# Shaping an antibody against staphylococcal ribosomal protein L7 Ae

The target, from Staphylococcus 30S ribosomal protein L7 Ae: MNEQQFLNFLGLAMRAGKVKTGESVIITEVKKRRLKLVLIASDASESTKNNIINKCNSYQTPYRIVSNRNDLGDALGKGTRVNVGITDQGFAKKLMSMIDE

The starting antibody Fv: VH: EVQLVQSGAEVKKPGASVKVSCKASGYTSPVKEMHWVRQAPGQGLEWIGYIDLGDGKATYARKFQGRVTMTADTSTSTVYMELSSLRSEDTAVYYCARNRPHILNVFKYWGQGTLVTVSS VL: DVQVTQSPSSLSASVGDRVTITCRSSQSLGGGSSSFQISWYLHKPGKAPQLLIYEASRRASGVPDRFSGSGSGTDFTLTISSLQPEDFATYYCQQFLVNSSTFGQGTKVEIK

Predicted complex (target, then binder):
């Protein structure tokens, strides 16, 4: 995966209004099946990863463990972020293709 | 390319221990786990547990609790699985496996397998 | 704990047949529906298992498109649209939680 290309595209998704952040927001949106992809920072705590992954699995939402909290936050123009939700199928598919490649 | 290379076949007597190694190369992923799976003759695949290479902590399936120990040497990218108090039913091919990148517990990469035979 | 049951345990088929294998997972404690994280593996004696499908329906790299996965909730299927000679093997579904993994008991696909 080209990390910079991925983070640049994530920034584009943010500017398009297709991104949610915040653990409680992400969990709520997963339960409502409104997220098409959840990104989890590689340096998130084990309990945070377990909680988010279990919710994603229960609600058939793809997840990917990527990057780190600082780089995810920077890509969004925000402080550190351990969880990032993608609401748009097109952006989610492109991001997954970059990650899975 | 990702490669997992395991140590060679072992023949052991009941009550002994066996230590199988798995050396990884070419693997780049934020998910740093090594899993172990076995298959006894005529049986299905059986998950044994995993070791987290980041903190060195292992999680074992209930069936193996107390008899299995997993350790890692990060300087050589090698993981070890030791099974003690061997019985004839522990005769199996033992595989190490790693996740595909970025997703837990999806085993994309497998070692070649190590046959462990336990006989009197 | 998650329990995973495959059916059938074995089947006989001819080259060219459409084959369907099912995998039913139990609901785990504290969860809603079963995890959609179902993977399918092919296993031949003397060889390492090979990943076919992950996330219920995503084909792994290099896997022929005659293999497809589907399903949701607790019921999942692996379909081989036209069986080839190299497809005679044992197939396993796998479901996992974060800290544990469970394989189905296997489905042996034999030549008729």
């Amino acid at each position: 995966m080209n990390e910079q290309q991925f983070l640049n595209f994530l920034g584009l998704a943010m500017r398009a209004g297709k991104v949610k952040t915040g653990e409680s927001v992400i969990i709520t949106e997963v339960k409502k099946r409104r997220l098409k992809l959840v990104l989890i920072a590689s340096d998130a705590s084990e309990s945070t990863k377990n909680n988010i992954i279990n919710k994603c699995n229960s609600y058939q939402t793809p997840y990917r463990i990527v990057s780190n909290r600082n780089d995810l936050g920077d890509a969004l123009g925000k402080g550190t972020r351990v969880n990032v939700g993608i609401t748009d199928q097109g952006f989610a598919k492109k991001l997954m293709s970059m990650i899975d490649e | 390319e990702v490669q997992l290379v395991q140590s060679g076949a072992e023949v052991k007597k009941p009550g002994a221990s066996v230590k199988v190694s798995c050396k990884a190369s070419g693997y780049t992923s934020p998910v740093k786990e090594m899993h172990w799976v076995r298959q006894a003759p005529g049986q299905g695949l059986e998950w044994i547990g995993y070791i987290d290479l980041g903190d060195g902590k292992a999680t074992y399936a209930r069936k193996f609790q107390g008899r299995v120990t997993m350790t890692a040497d990060t300087s050589t990218s090698t993981v070890y699985m030791e099974l003690s108090s061997l019985r004839s039913e522990d005769t199996a091919v033992y595989y190490c496996a790693r996740n595909r990148p970025h997703i837990l517990n999806v085993f994309k990469y497998w070692g070649q397998g190590t046959l462990v035979t336990v006989s009197s | 704990d998650v329990q995973v049951t495959q059916s059938p345990s074995s089947l006989s088929a001819s080259v060219g047949d459409r084959v369907t294998i099912t995998c039913r997972s139990s609901q785990s404690l504290g969860g809603g529906s079963s995890s959609f994280q179902i993977s399918w593996y092919l296993h031949k004696p003397g060889k390492a298992p090979q990943l076919l499908i992950y996330e219920a329906s995503r084909r792994a790299s290099g896997v022929p498109d005659r293999f497809s996965g589907s399903g949701s909730g607790t019921d999942f299927t692996l379909t081989i649209s036209s069986l080839q000679p190299e497809d005679f093997a044992t197939y396993y579904c796998q479901q996992f939680l974060v800290n544990s993994s469970t394989f189905g008991q296997g489905t042996k696909v034999e030549i008729k």

The site spans a target helix carrying E46, I53 and N57, a loop at Q60 to P62, a strand at Y63 to V66, and another helix carrying I99 and D100. Antibody residues are marked HC (heavy chain) or LC (light chain) and numbered sequentially along each chain; unmarked residues are the target's. All structures and effects on binding come from computation rather than measurement. Each round modifies the best design so far, called the parent sequence.

## The light-chain loops

Q: What does LC N99T do?

A: It ranks about level with the parent sequence and is not kept. The CDR-L3 asparagine only grazes N50, and threonine makes no lasting contact, so little seems at stake.

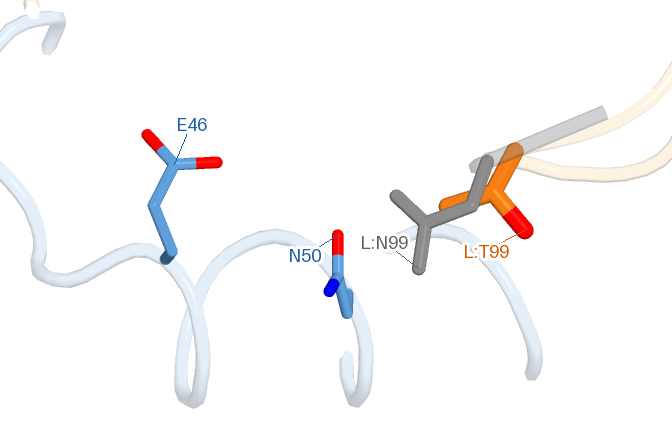
LC N99T near E46 and N50, with the old side chain gray, the new one orange and target residues blue. Throughout, dashed lines are the polar contacts of just the one model drawn; a bond that most other predictions lack is treated as absent in the text.

Q: How does LC F36M + E55K + F96W fare?

A: It ranks far lower. In the parent sequence, LC F36 rests against N57 and Q60 to P62, LC E55 forms a salt bridge with R64, and LC F96 brushes N57. The variant cannot be placed reliably. Lysine facing arginine plausibly turns attraction into repulsion, though no replacement is isolated.

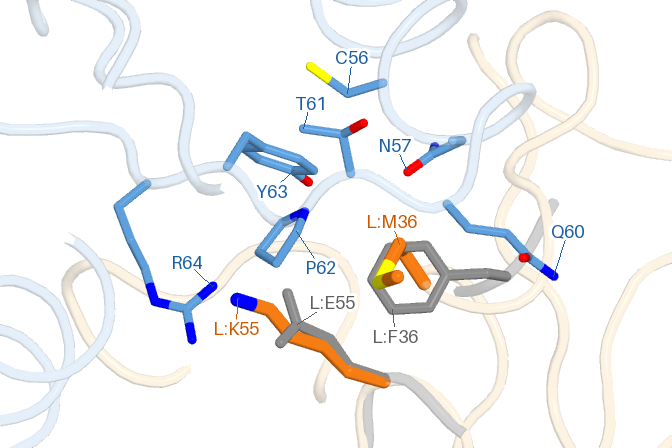
LC F36M + E55K overlaid on the parent's pose, near N57, P62 and R64.

Q: What about HC V31K with LC S35G + E55R?

A: The calculation strongly disfavors it. Originally HC V31 lies against I65, LC E55 pairs with R64, and LC S35 has no stable partner. The new contacts are uncertain, but a positive charge opposite R64 is again a suspect.

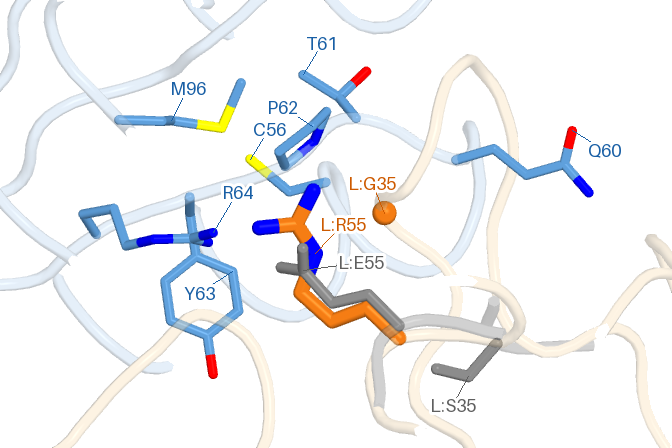
LC S35G + E55R overlaid on the parent's pose, near Q60, R64 and M96.

Q: What follows from LC S33D + F36Y?

A: The pair is predicted to bind more weakly. LC S33 only skims S58, whereas aspartate lies against Q60 and hydrogen-bonds to it through the backbone. However, the antibody shifts: tyrosine keeps Q60 and P62 but loses N57 and T61, and LC Q37 loses its hydrogen bond to N57. The added hydroxyl may fit poorly here.

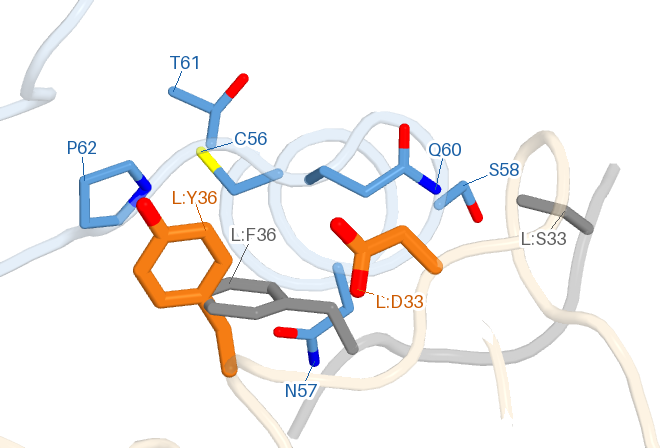
LC S33D + F36Y beside N57, Q60 and P62.

## CDR-H3 and CDR-L1

Q: How does HC H102F + I103Q compare?

A: It underperforms badly in silico, with no dependable bound structure. HC H102 normally nestles among R64, V66 and I99, bonding to the I65 backbone through both its own backbone and its ring, while HC I103 leans on R64. Phenylalanine cannot supply that ring hydrogen bond, and glutamine is more polar than isoleucine; either could matter.

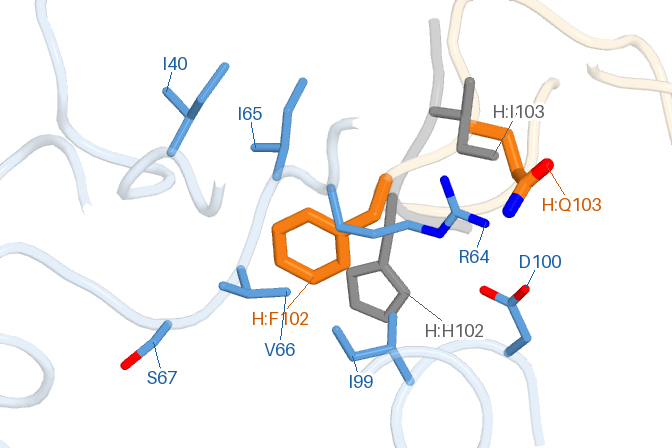
HC H102F + I103Q overlaid on the parent's pose, near R64, I65 and I99.

Q: What is the effect of LC S33L?

A: The ranking is essentially unchanged, and the parent sequence stays. Leucine, like serine, hardly reaches S58, so its extra hydrophobic surface apparently goes unused.

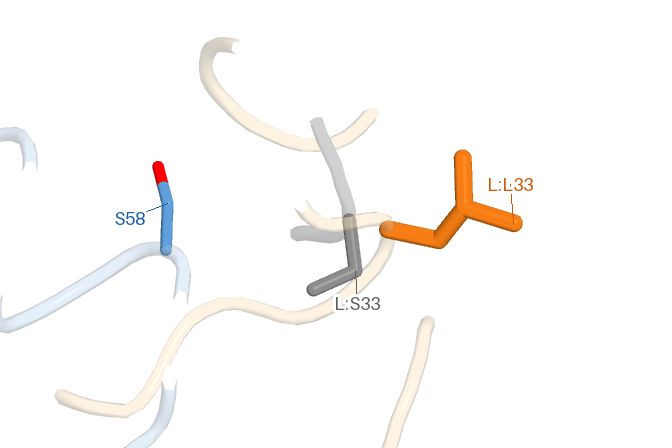
LC S33L beside S58.

Q: Where does LC S35R + F36V + Q37R land?

A: It is expected to be a much weaker binder. It removes the LC F36 ring from the target loop and the LC Q37 amide that bonds to N57, and puts arginine at the previously unengaged LC position 35. No trustworthy pose emerges, so lost packing and crowding by two arginines remain guesses.

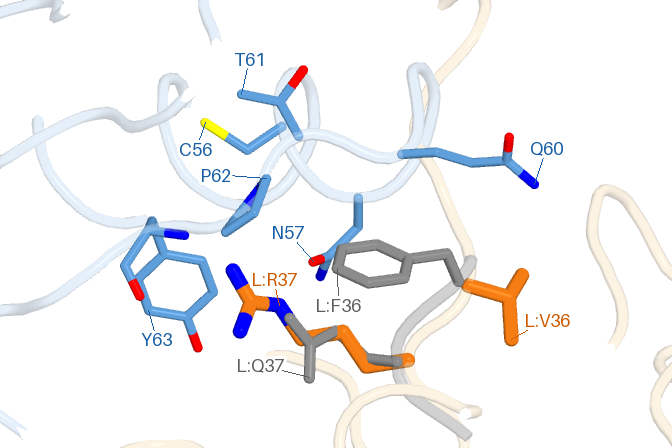
LC F36V + Q37R overlaid on the parent's pose, near N57, Q60 and P62.

Q: What happens with HC R100W?

A: It ranks higher and becomes the parent sequence. Arginine forms a salt bridge with D100, and tryptophan lies against that same residue. Exposed salt bridges often gain little over contact with water, so a broad ring covering the surface may be worth more.

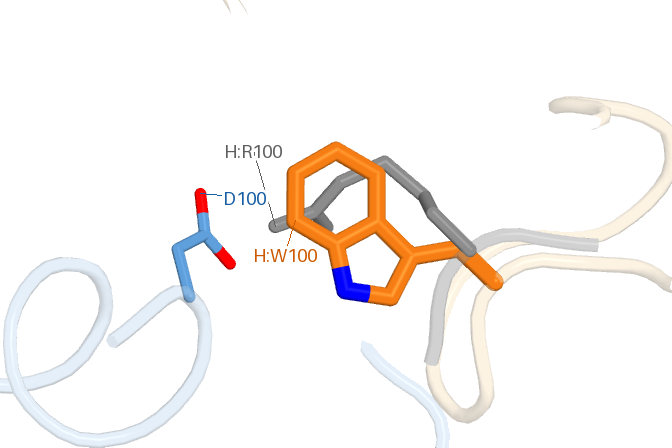
HC R100W beside D100.

Q: How does LC G30Y + G32N + Y54D perform?

A: It ranks far below the parent sequence, and its placement is unresolved. LC G30 has no regular contact and LC G32 grazes S58 and Y59, but framework residue LC Y54 hydrogen-bonds to D100. Aspartate there could repel D100, and losing two glycines could strain CDR-L1.

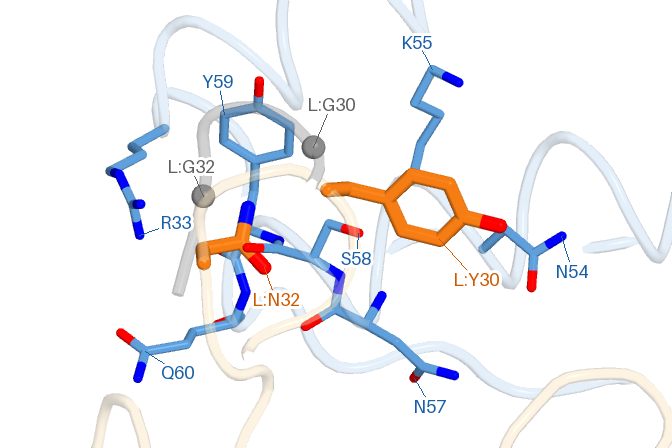
LC G30Y + G32N overlaid on the parent's pose, near N57, S58 and Y59.

Q: And HC H102M with LC G31V + G32V?

A: This variant is predicted to bind far more weakly. Methionine cannot reproduce the histidine ring's bond to I65, and valines restrict a loop whose glycines lightly touch S58 and Y59. Without a reliable structure or separate replacements, the cause stays open.

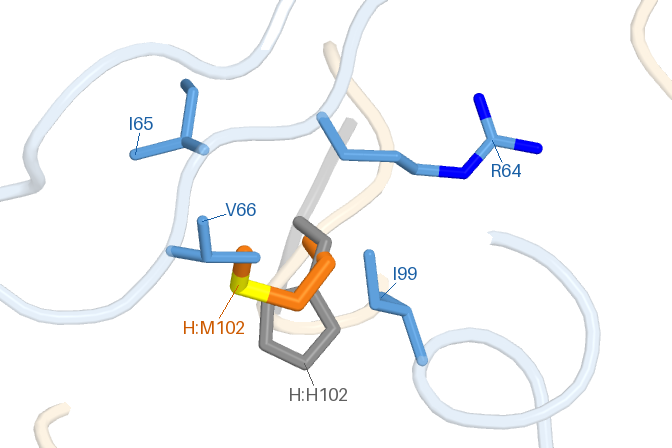
HC H102M overlaid on the parent's pose, near I65 and I99.

Q: What comes of HC L104I + N105M with LC S33D?

A: The calculation favors it, and all three replacements carry forward. HC I104 keeps leucine's contact with I53 and backbone bond to Y63 but loses I65. HC position 105 stays unengaged. LC D33 trades serine's current backbone bond with S58 for contact with Q60. These contacts do not clearly explain the gain, but LC S33D is evidently acceptable in this combination.

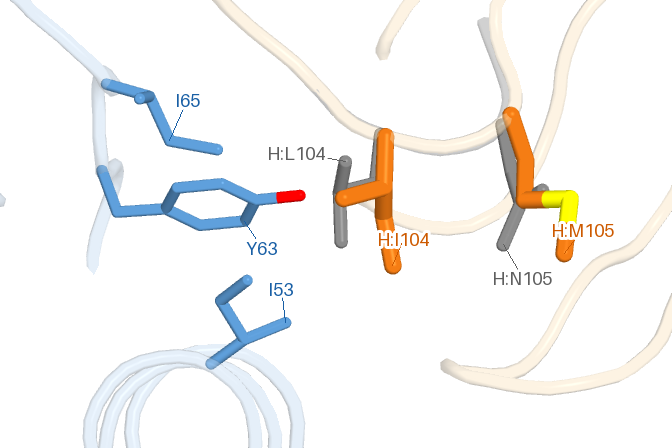
HC L104I + N105M near I53, Y63 and I65.

Q: What does HC H102V with LC G30Y + Q37A do?

A: It ranks much lower and gives no credible pose. Valine lacks the histidine ring that bonds to I65, alanine shortens the side chain resting on N57, and tyrosine adds bulk where glycine skims S58. Any of these could contribute.

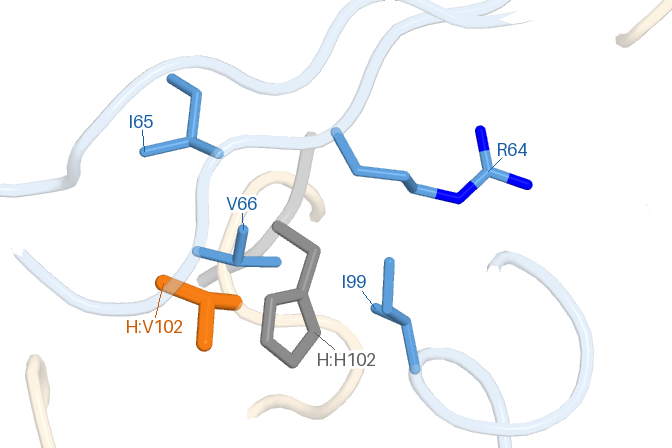
HC H102V near R64, I65 and I99.

## CDR-H2 and the surrounding loops

Q: How does HC D52N + A58T with LC F36L fare?

A: It outperforms the parent sequence in silico and takes its place. HC D52 sits near the similarly negative E46, whereas neutral asparagine hydrogen-bonds to it. Relieved repulsion is a likely contributor, though not tested alone. HC position 58 makes no steady contact either way, and LC L36 preserves phenylalanine's contacts with Q60, T61 and P62.

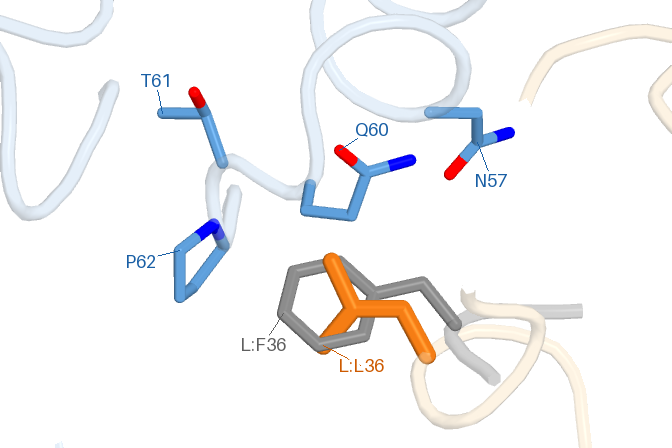
LC F36L beside Q60, T61 and P62.

Q: What about HC N52H + H102A with LC G30H?

A: It is expected to be a weaker binder and is dropped. HC H52 loses the bond to E46. HC A102 retains the backbone pairing with I65 and touches R64, but gives up the ring's hydrogen bond and the I99 contact. LC H30 bonds to S58, which glycine only brushes, apparently without offsetting those losses.

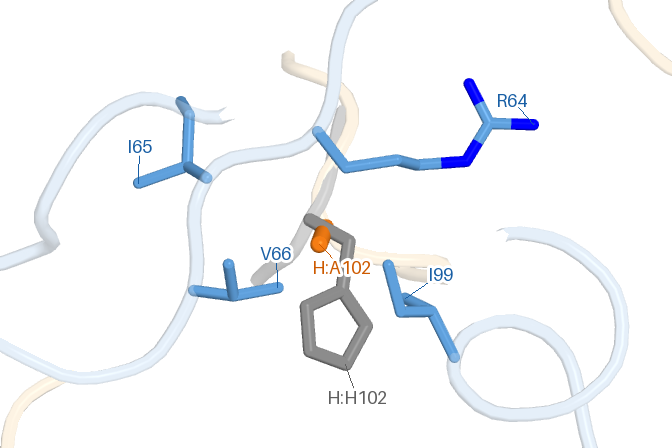
HC H102A near R64, I65 and I99.

Q: What results from HC N99D with LC F96H?

A: The pair is predicted to bind more tightly and is kept. Neither position holds a steady target contact before or after, so the contacts offer no explanation. An indirect effect on loop shape is possible.

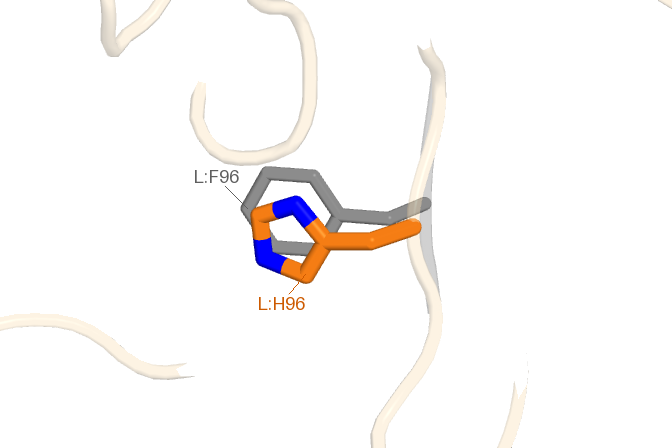
LC F96H, with no target residue close enough to draw.

## The whole interface

The best design overall, which ranks far higher than the start: VH: EVQLVQSGAEVKKPGASVKVSCKASGYTSPVKEMHWVRQAPGQGLEWIGYINLGDGKTTYARKFQGRVTMTADTSTSTVYMELSSLRSEDTAVYYCARDWPHIIMVFKYWGQGTLVTVSS VL: DVQVTQSPSSLSASVGDRVTITCRSSQSLGGGDSSLQISWYLHKPGKAPQLLIYEASRRASGVPDRFSGSGSGTDFTLTISSLQPEDFATYYCQQHLVNSSTFGQGTKVEIK

It carries HC D52N + A58T + N99D + R100W + L104I + N105M and LC S33D + F36L + F96H, and its interface is predicted with confidence.

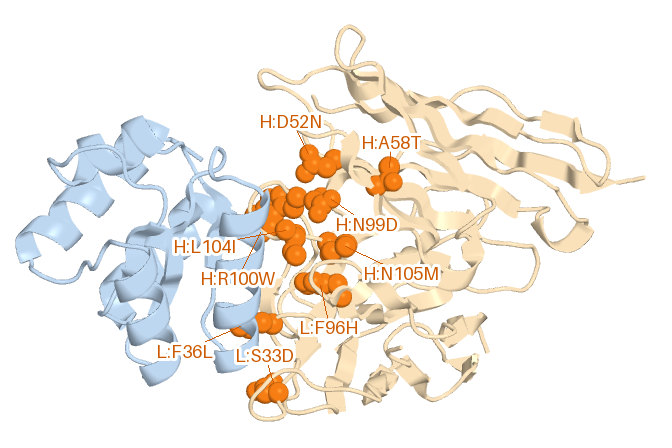
The final complex, with the target pale blue, the antibody pale orange and changed side chains as orange spheres.

The predictions favor a CDR-H3 that hydrogen-bonds along the target strand, with histidine at HC 102 engaging I65 and hydrophobic residues at HC 103 and 104 against R64 and I53. Near D100 they prefer tryptophan to arginine at HC 100, the only gain traced to a single replacement. The favored designs also offer a neutral amide at HC 52 for E46, leucine or phenylalanine at LC 36 for the Q60 loop, glutamine at LC 37 for N57, tyrosine at LC 54 for D100, and glutamate at LC 55 for R64.

The cautions rest on combined replacements and are less certain. The predictions argue against replacing HC H102, placing a positive charge at LC 55 or a negative one at LC 54, and putting larger residues in place of the glycines at LC 30 to 32.